Student: The target is a bacterial carrier domain-containing protein: MRMNETSGTTHARDSMADTALRRSLAEALGLDEARVAAFDAQTPLFGALPELDSMAVATLLTDLEDRLSIIIDDDDIDMESFETFGGLHTLLARKLDAKLG

The starting nanobody is: EVQLVESGGGLVQPGGSLRLSCAASGFYFLLYDMGWFRQAPGQEREFVALIGSMAGGTDYSDSARGRFTISRDNAKNTVYLQMNSLKPEDTGVYFCAANLGGASTDPADYDYWGQGTQVTVSS

Folding the sequences together gives this model.
């Protein structure tokens, strides 16, 4: 058996953020699961997906708070947070790291 | 707690200019459409201008179009209303308001309201 990065604390939090984000996009916003599975860090979100308007983003943030048991404050987000899938993933990973410590 | 705080009102001569500011806190400012409304004594609040969430588009009342410019600075959570070529009929209390449900000229659709700033245009 090889030791690799699959068991690290950082890797586990990245996986939690990735899983929650993809599930929230699919389940809370109704995006196609196969489509969401194909998203990567560069996939554009707000402004590029007609399904992701301001109300949808508010719904998404609420759903993510529930799934991950985190609080996302108004000063946690900026334009870059919603620009791409990777931006939002980074925000979630940061909040999880602060929570789980 | 949500706060919208207007500033920049005052007394100005006809033809003059004022710039109103609205500082926002307590909600996801980026996601809200922002609007300016005004109210003269004994009148209903009337739509003046709106700007869509993020860097969205603008819309103006007929009386404001061509004279007023709404803008937003998302880094400062602030909305502005530049008012040029002011007329006595522009006199009133100017309110900043926020709406998550999409662009609207109807005050009833707005979720949050400021306390207002007085603009008086008089000789």
């Amino acid at each position: 058996m090889r030791m690799n990065e699959t068991s690290g604390t950082t890797h586990a939090r990245d996986s939690m953020a990735d899983t929650a984000l993809r599930r929230s996009l699919a389940e809370a916003l109704g995006l196609d699961e196969a489509r969401v599975a194909a998203f990567d860090a560069q996939t554009p979100l707000f402004g590029a997906l007609p399904e992701l308007d301001s109300m949808a983003v508010a719904t998404l943030l609420t759903d993510l708070e529930d799934r991950l048991s985190i609080i996302i404050d108004d000063d946690d987000i900026d334009m870059e947070s919603f620009e791409t899938f990777g931006g939002l993933h980074t925000l979630l990973a940061r909040k999880l790291d602060a929570k789980l410590g | 707690e949500v706060q919208l705080v207007e500033s920049g009102g005052g007394l100005v001569q006809p033809g003059g200019s004022l710039r109103l500011s609205c500082a926002a806190s307590g909600f996801y400012f980026l996601l809200y459409d922002m609007g300016w409304f005004r109210q003269a004594p004994g009148q209903e609040r009337e739509f003046v201008a709106l700007i869509g969430s993020m860097a969205g588009g603008t819309d103006y009342s007929d009386s404001a179009r061509g004279r007023f410019t709404i803008s937003r600075d998302n880094a400062k959570n602030t909305v502005y209303l530049q008012m040029n070529s002011l007329k006595p009929e522009d006199t009133g209390v100017y309110f900043c308001a926020a709406n998550l449900g999409g662009a609207s000229t109807d005050p009833a659709d707005y979720d949050y309201w400021g306390q207002g700033t007085q603009v008086t245009v008089s000789s």

Tutor: All structures and binding effects here are model predictions, and experiments might show otherwise.

Student: The first trial is S53D in CDR2, numbering each chain sequentially. The serine hydrogen-bonds to target S54. Does the change damage binding?

Tutor: It doesn't; predicted binding is stable. Aspartate keeps that bond with no evident advantage, so serine stays.

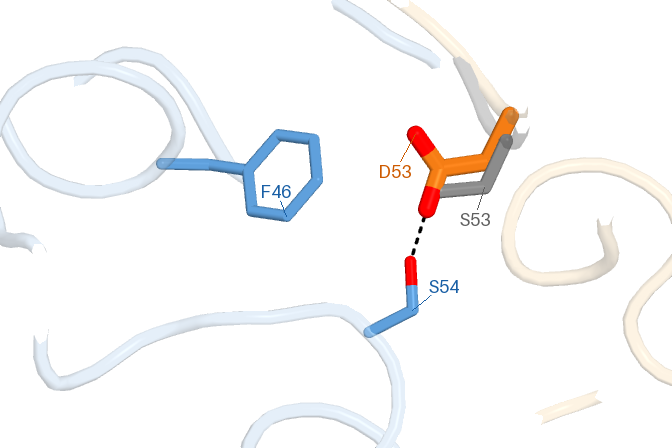
S53D beside target F46 and S54, with the old side chain gray, the new one orange and target residues blue. Only one of the repeated predictions is pictured each time, with dashes for its possible hydrogen bonds; a bond that most other predictions lack is treated as absent in the text.

Student: Suppose someone swaps in L30E in CDR1, where leucine lies against target I77, D78 and M79. Is that an upgrade?

Tutor: No, a large predicted downgrade, with no reliable bound arrangement. A carboxylate probably suits neither the hydrophobic neighbours nor acidic D78.

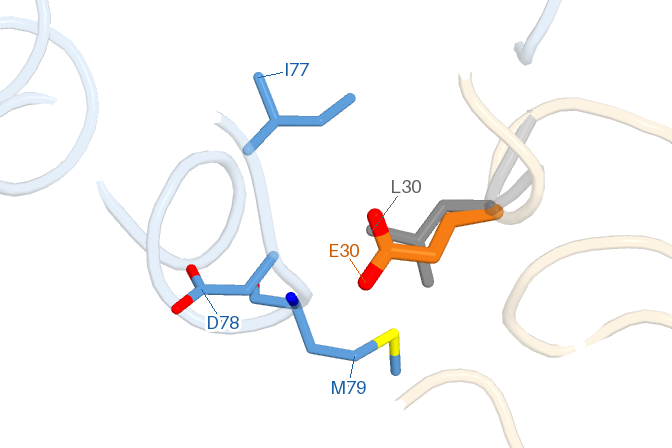
L30E laid onto the earlier design's pose, beside target I77, D78 and M79.

Student: Binder M54 touches target F46, M79 and F82. Which binds more tightly, M54F or the running best?

Tutor: The variant, by prediction, and it becomes the running best. Phenylalanine meets the same residues, and its rigid ring may fit this aromatic patch better.

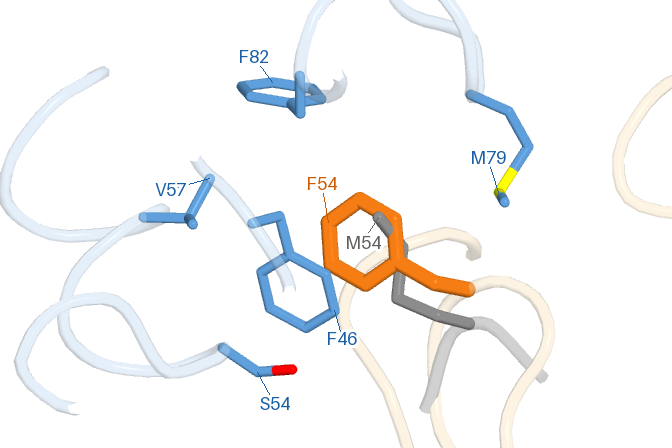
M54F among target F46, M79 and F82.

Student: Next come Y28L and F54W. The tyrosine contacts target L61, I72, D73, D74 and I77 and hydrogen-bonds to I72's backbone; the phenylalanine occupies that aromatic patch. Does the pair damage binding?

Tutor: It does; predicted binding suffers greatly, and no dependable pose emerges. Either change could be responsible.

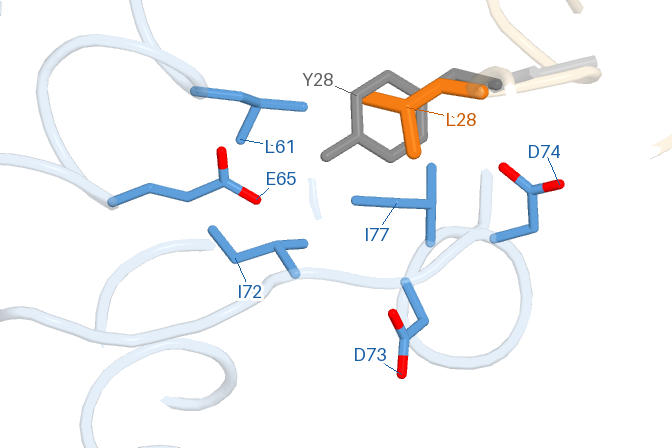
Y28L near target L61, I72, D74 and I77.

Student: Would F27T with Y28M be an upgrade? Binder F27 only grazes target D74, while Y28 has the contacts just described.

Tutor: No, a steep predicted downgrade, leaving the pose uncertain. Losing tyrosine's ring and hydrogen bond may matter, though the two changes aren't separated.

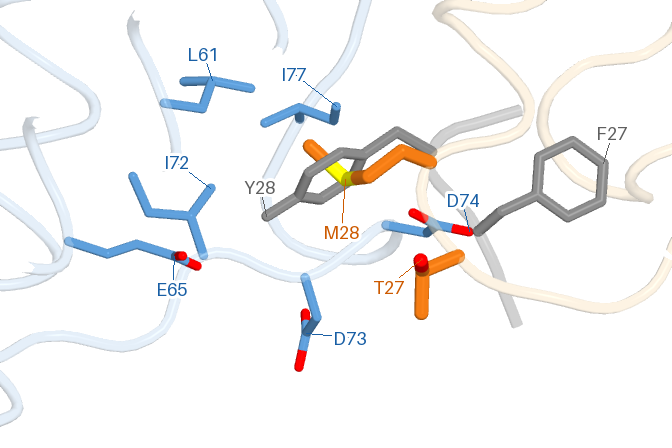
Y28M and F27T near target L61, I72, D74 and I77.

Student: Compare Y28L alone, replacing that same tyrosine, with the running best. Which binds more tightly?

Tutor: The running best does, in the model. Leucine retains target D73, D74 and I77 but loses L61 and I72. New hydrogen bonds from binder N77 and the F29 backbone to target D74 apparently don't compensate. This drop is milder than with F54W included, suggesting that change adds harm.

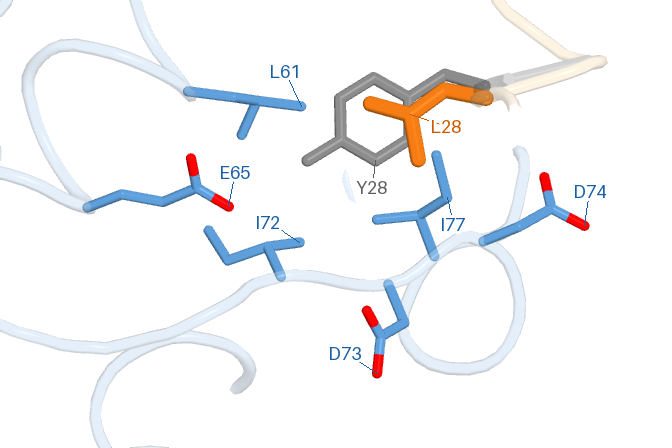
Y28L beside target L61, I72, D73, D74 and I77.

Student: Now Y28W replaces the tyrosine, and A55E replaces an alanine touching target M79. Do they damage binding?

Tutor: They don't; predicted binding improves greatly, and both enter the running best. Tryptophan keeps the bond to target I72's backbone and contacts A58, L61, E65 and I77, so its broader ring may cover the helix better. Binder E55 still touches target M79, and binder G26 gains a backbone hydrogen bond to target D74. This trial alone can't divide the credit.

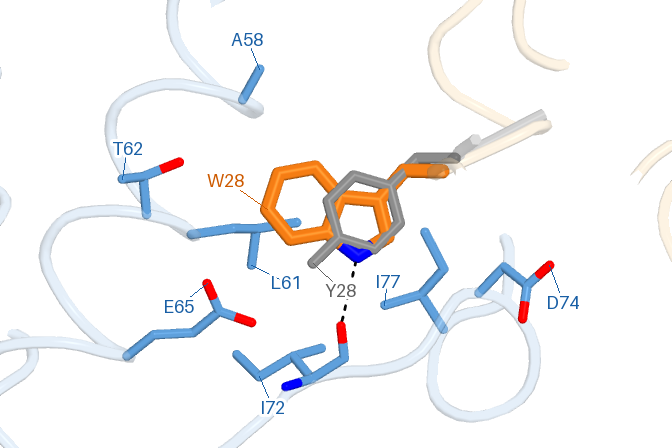
Y28W among target A58, L61, E65, I72 and I77.

Student: Binder F29 merely brushes target D74. Would F29I be an upgrade?

Tutor: No, a large predicted downgrade, without a trustworthy pose. Contacts don't explain it; perhaps phenylalanine supports the shape of CDR1.

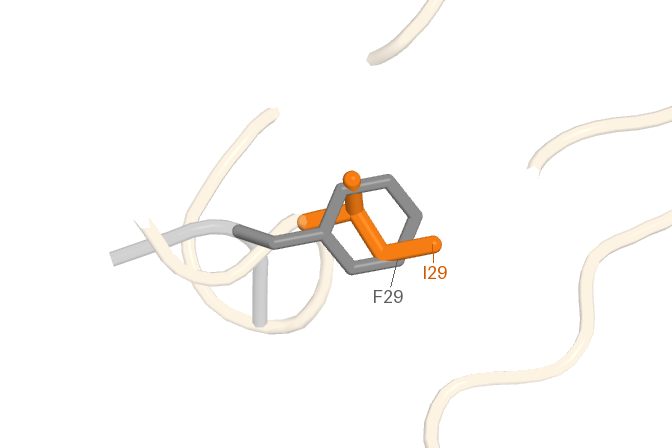
F29I laid onto the earlier design's pose, with no target residue close enough to draw.

Student: Binder W28 rests against target A58, L61, E65 and I77. Which binds more tightly, W28R or the running best?

Tutor: The running best, by a wide computed margin. Arginine keeps target L61, I77 and the I72 bond and forms a salt bridge with E65, while the binder's backbone gains bonds to target D74. These polar additions apparently can't replace the broad ring.

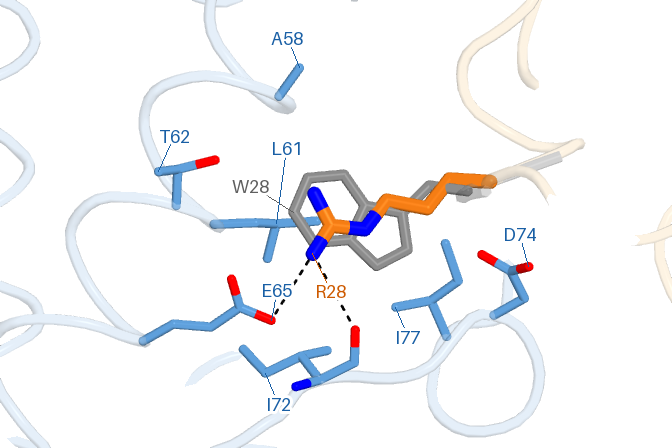
W28R among target L61, E65, I72, D74 and I77.

Student: Does G26V with W28V damage binding? The glycine's backbone bonds to target D74, and the tryptophan covers the patch around target L61.

Tutor: It does; modelled binding suffers badly, with no convincing pose. Valine may be too small at 28 or strain the loop at 26.

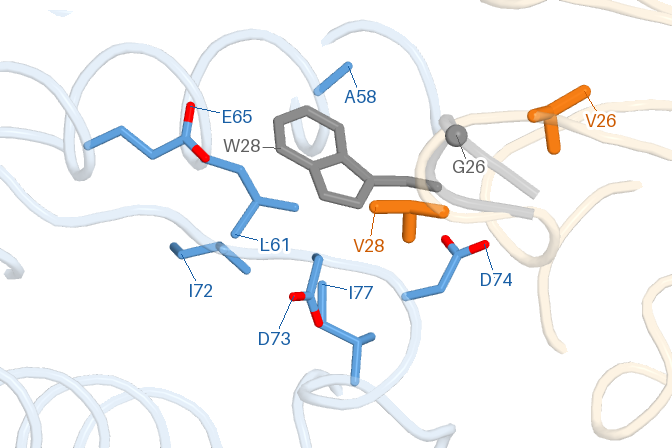
W28V and G26V near target L61, E65, D74 and I77.

Student: Suppose W28Y returns tyrosine to that patch, with binder E55 retained. Is that an upgrade?

Tutor: No, a large predicted downgrade. Tyrosine hydrogen-bonds to target E65 and I72 but misses A58, and binder G26 loses its bond to target D74. This isolates tryptophan's importance, suggesting it drives the earlier gain.

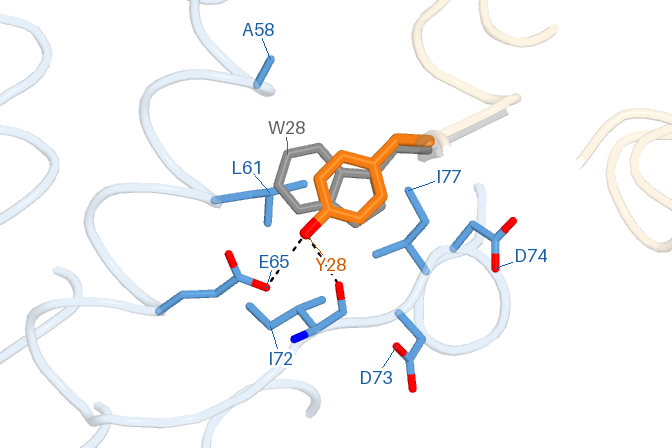
W28Y among target A58, L61, E65, I72 and D74.

Student: W28K replaces the same tryptophan, and L100S replaces a CDR3 leucine touching target S54, M55 and A58. Does this pair or the running best bind more tightly?

Tutor: The running best is predicted to, by far. The variant can't be placed reliably, plausibly because both changes remove hydrophobic surface.

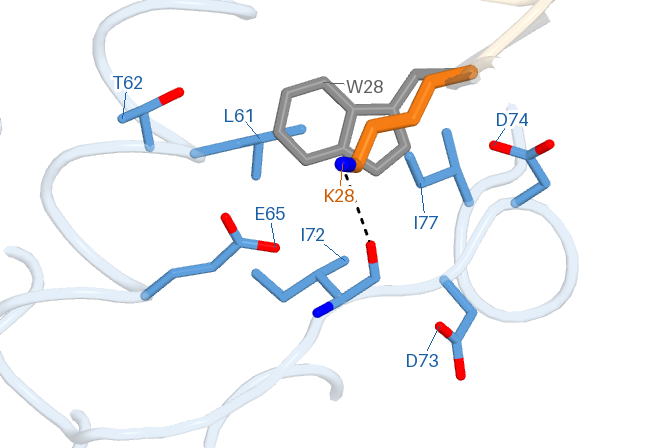
W28K near target L61, E65, I72 and I77.

Student: Does L100I, changing only that leucine, damage binding?

Tutor: It doesn't; computed binding holds steady. Isoleucine keeps target S54 and M55 but loses A58, while binder W28 gains contact with target D74. A similar hydrophobic side chain seems sufficient, though leucine stays.

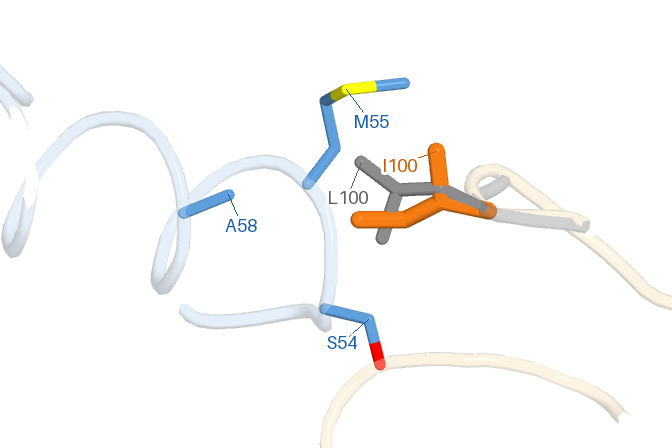
L100I beside target S54, M55 and A58.

Student: Would F27L with F54H be an upgrade? Binder F27 skims target D74, and binder F54 now sits against target F46 and F82.

Tutor: No, a severe predicted downgrade. Leucine still skims D74, while histidine meets target F46 and M79 but loses F82. Binder L31 gains target F46, and binder E55 loses target M79. The more polar ring may suit this patch poorly, but its effect isn't isolated.

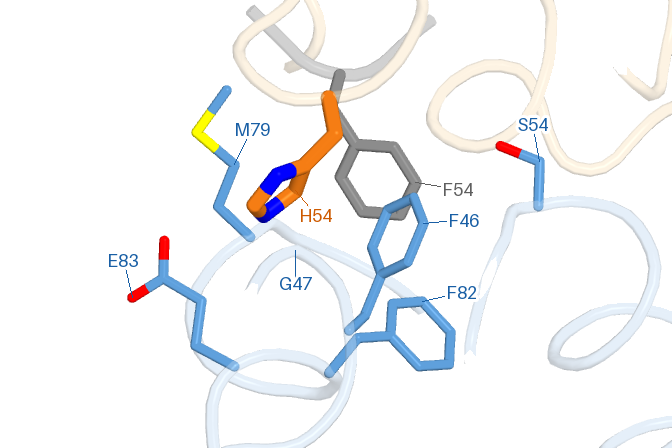
F54H among target F46, M79 and F82.

Student: Binder L30 now contacts target I77, D78, M79 and F82. Which binds more tightly, L30R or the running best?

Tutor: The running best is strongly favored in the predictions. Arginine touches target I77 and D78 and bonds to I77's backbone, but misses M79 and F82, which also lose contact with binder E55 and F54, respectively. Charge probably disrupts this hydrophobic cluster.

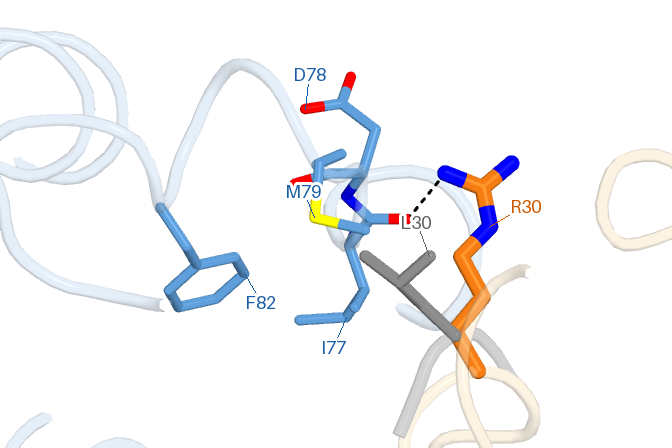
L30R beside target I77, D78, M79 and F82.

Student: Does W28N, replacing the ring against target L61 and I77, damage binding?

Tutor: It does; expected binding falls sharply, and the pose is unresolved. Asparagine is probably too small and polar to cover that surface.

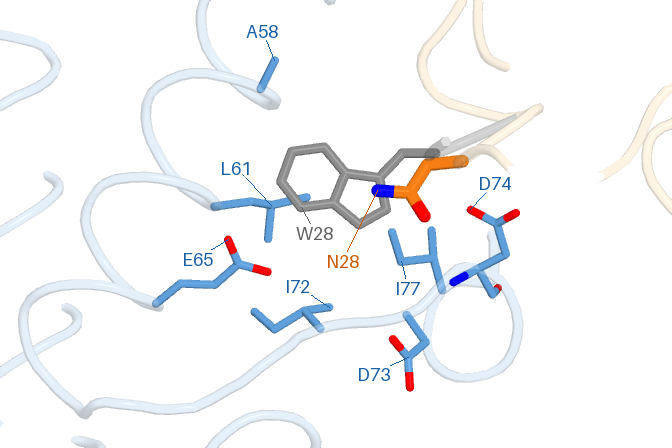
W28N near target A58, L61, E65 and I77.

Student: Binder G57 in CDR2 makes no lasting target contact. Would G57S be an upgrade?

Tutor: No, more of a wash in the model, so glycine stays. Serine doesn't engage the target consistently either, which likely explains it.

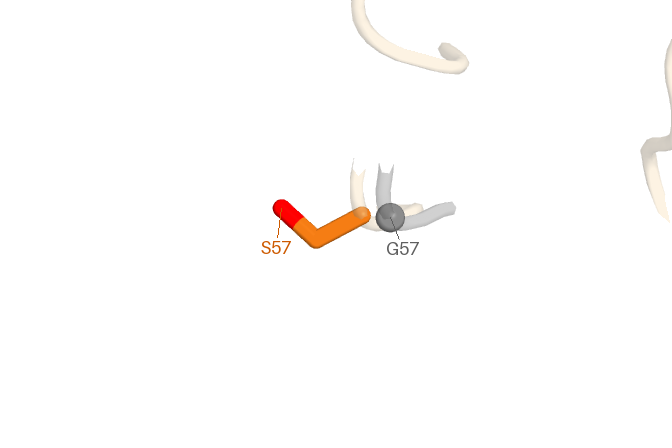
G57S, with no target residue close enough to draw.

Student: Consider L30E on the present running best, where leucine also reaches target F82. Which version binds more tightly?

Tutor: The running best, by a large predicted margin. Again no reliable pose appears, suggesting that gains elsewhere can't offset a charge here.

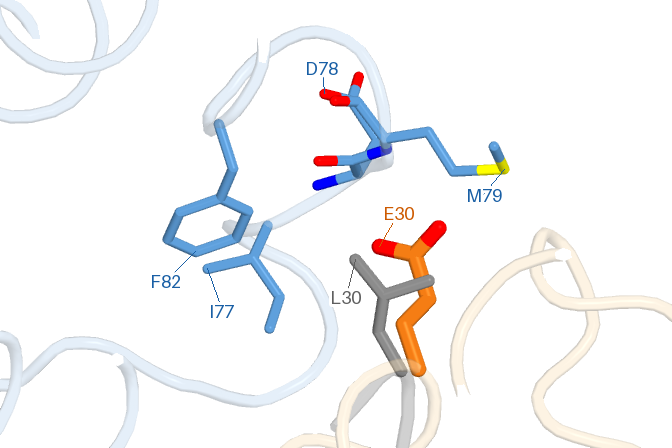
L30E laid onto the earlier design's pose, beside target I77, D78, M79 and F82.

Student: Does F27R with G101Y damage binding? The old residues lightly touch target D74 and M55, respectively.

Tutor: It does; predicted binding suffers. Arginine forms a salt bridge with target E65 and bonds to I72's backbone, and tyrosine rests on target M55. Binder W28 and F29 gain backbone bonds to target D74, but binder G26 loses its own, and binder L30 loses target D78 and M79. CDR1 may shift at the expense of better contacts.

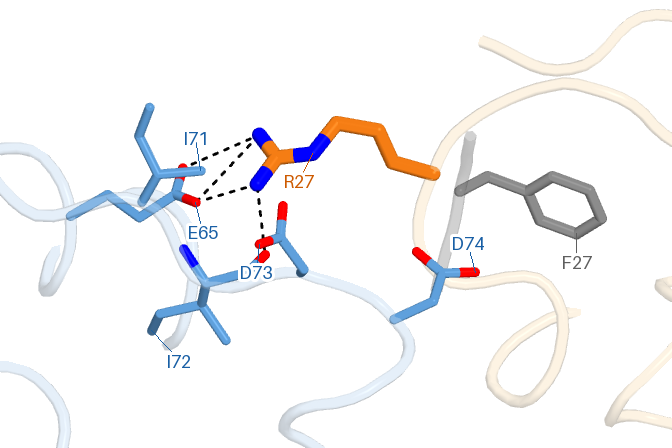
F27R near target E65, I72 and D74.

Student: Which design is best overall?

Tutor: The one carrying Y28W, M54F and A55E, predicted to bind far better than the start: EVQLVESGGGLVQPGGSLRLSCAASGFWFLLYDMGWFRQAPGQEREFVALIGSFEGGTDYSDSARGRFTISRDNAKNTVYLQMNSLKPEDTGVYFCAANLGGASTDPADYDYWGQGTQVTVSS

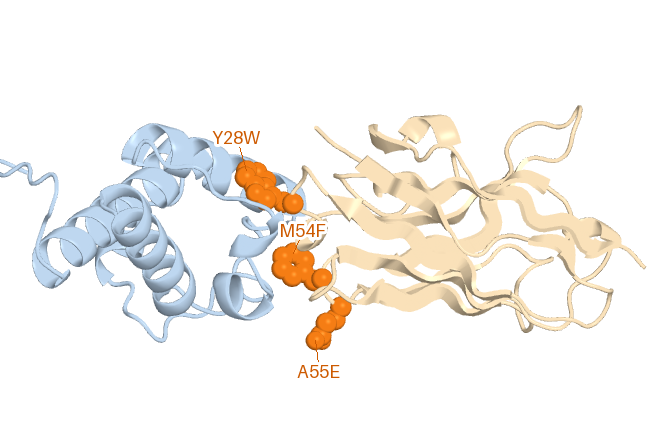
The final complex, with the target pale blue, the binder pale orange and side chains differing from the start as orange spheres.

Student: What does this target want from a binder?

Tutor: The predictions favor hydrophobic coverage: tryptophan at binder 28 against target A58, L61, E65 and I77, leucine at 30 against target I77 through M79 and F82, and phenylalanine at 54 against target F46 and F82. Binder L31 covers target V57 and A58, and either leucine or isoleucine serves at 100. Hydrogen bonds to target S54, I72 and D74 complete the modelled interface.

They also favor keeping binder F29, despite its slight contact. They disfavor smaller or charged residues at 28, either charge at 30, and probably tryptophan or histidine at 54. Above all, they argue against trading hydrophobic contact for extra salt bridges or hydrogen bonds.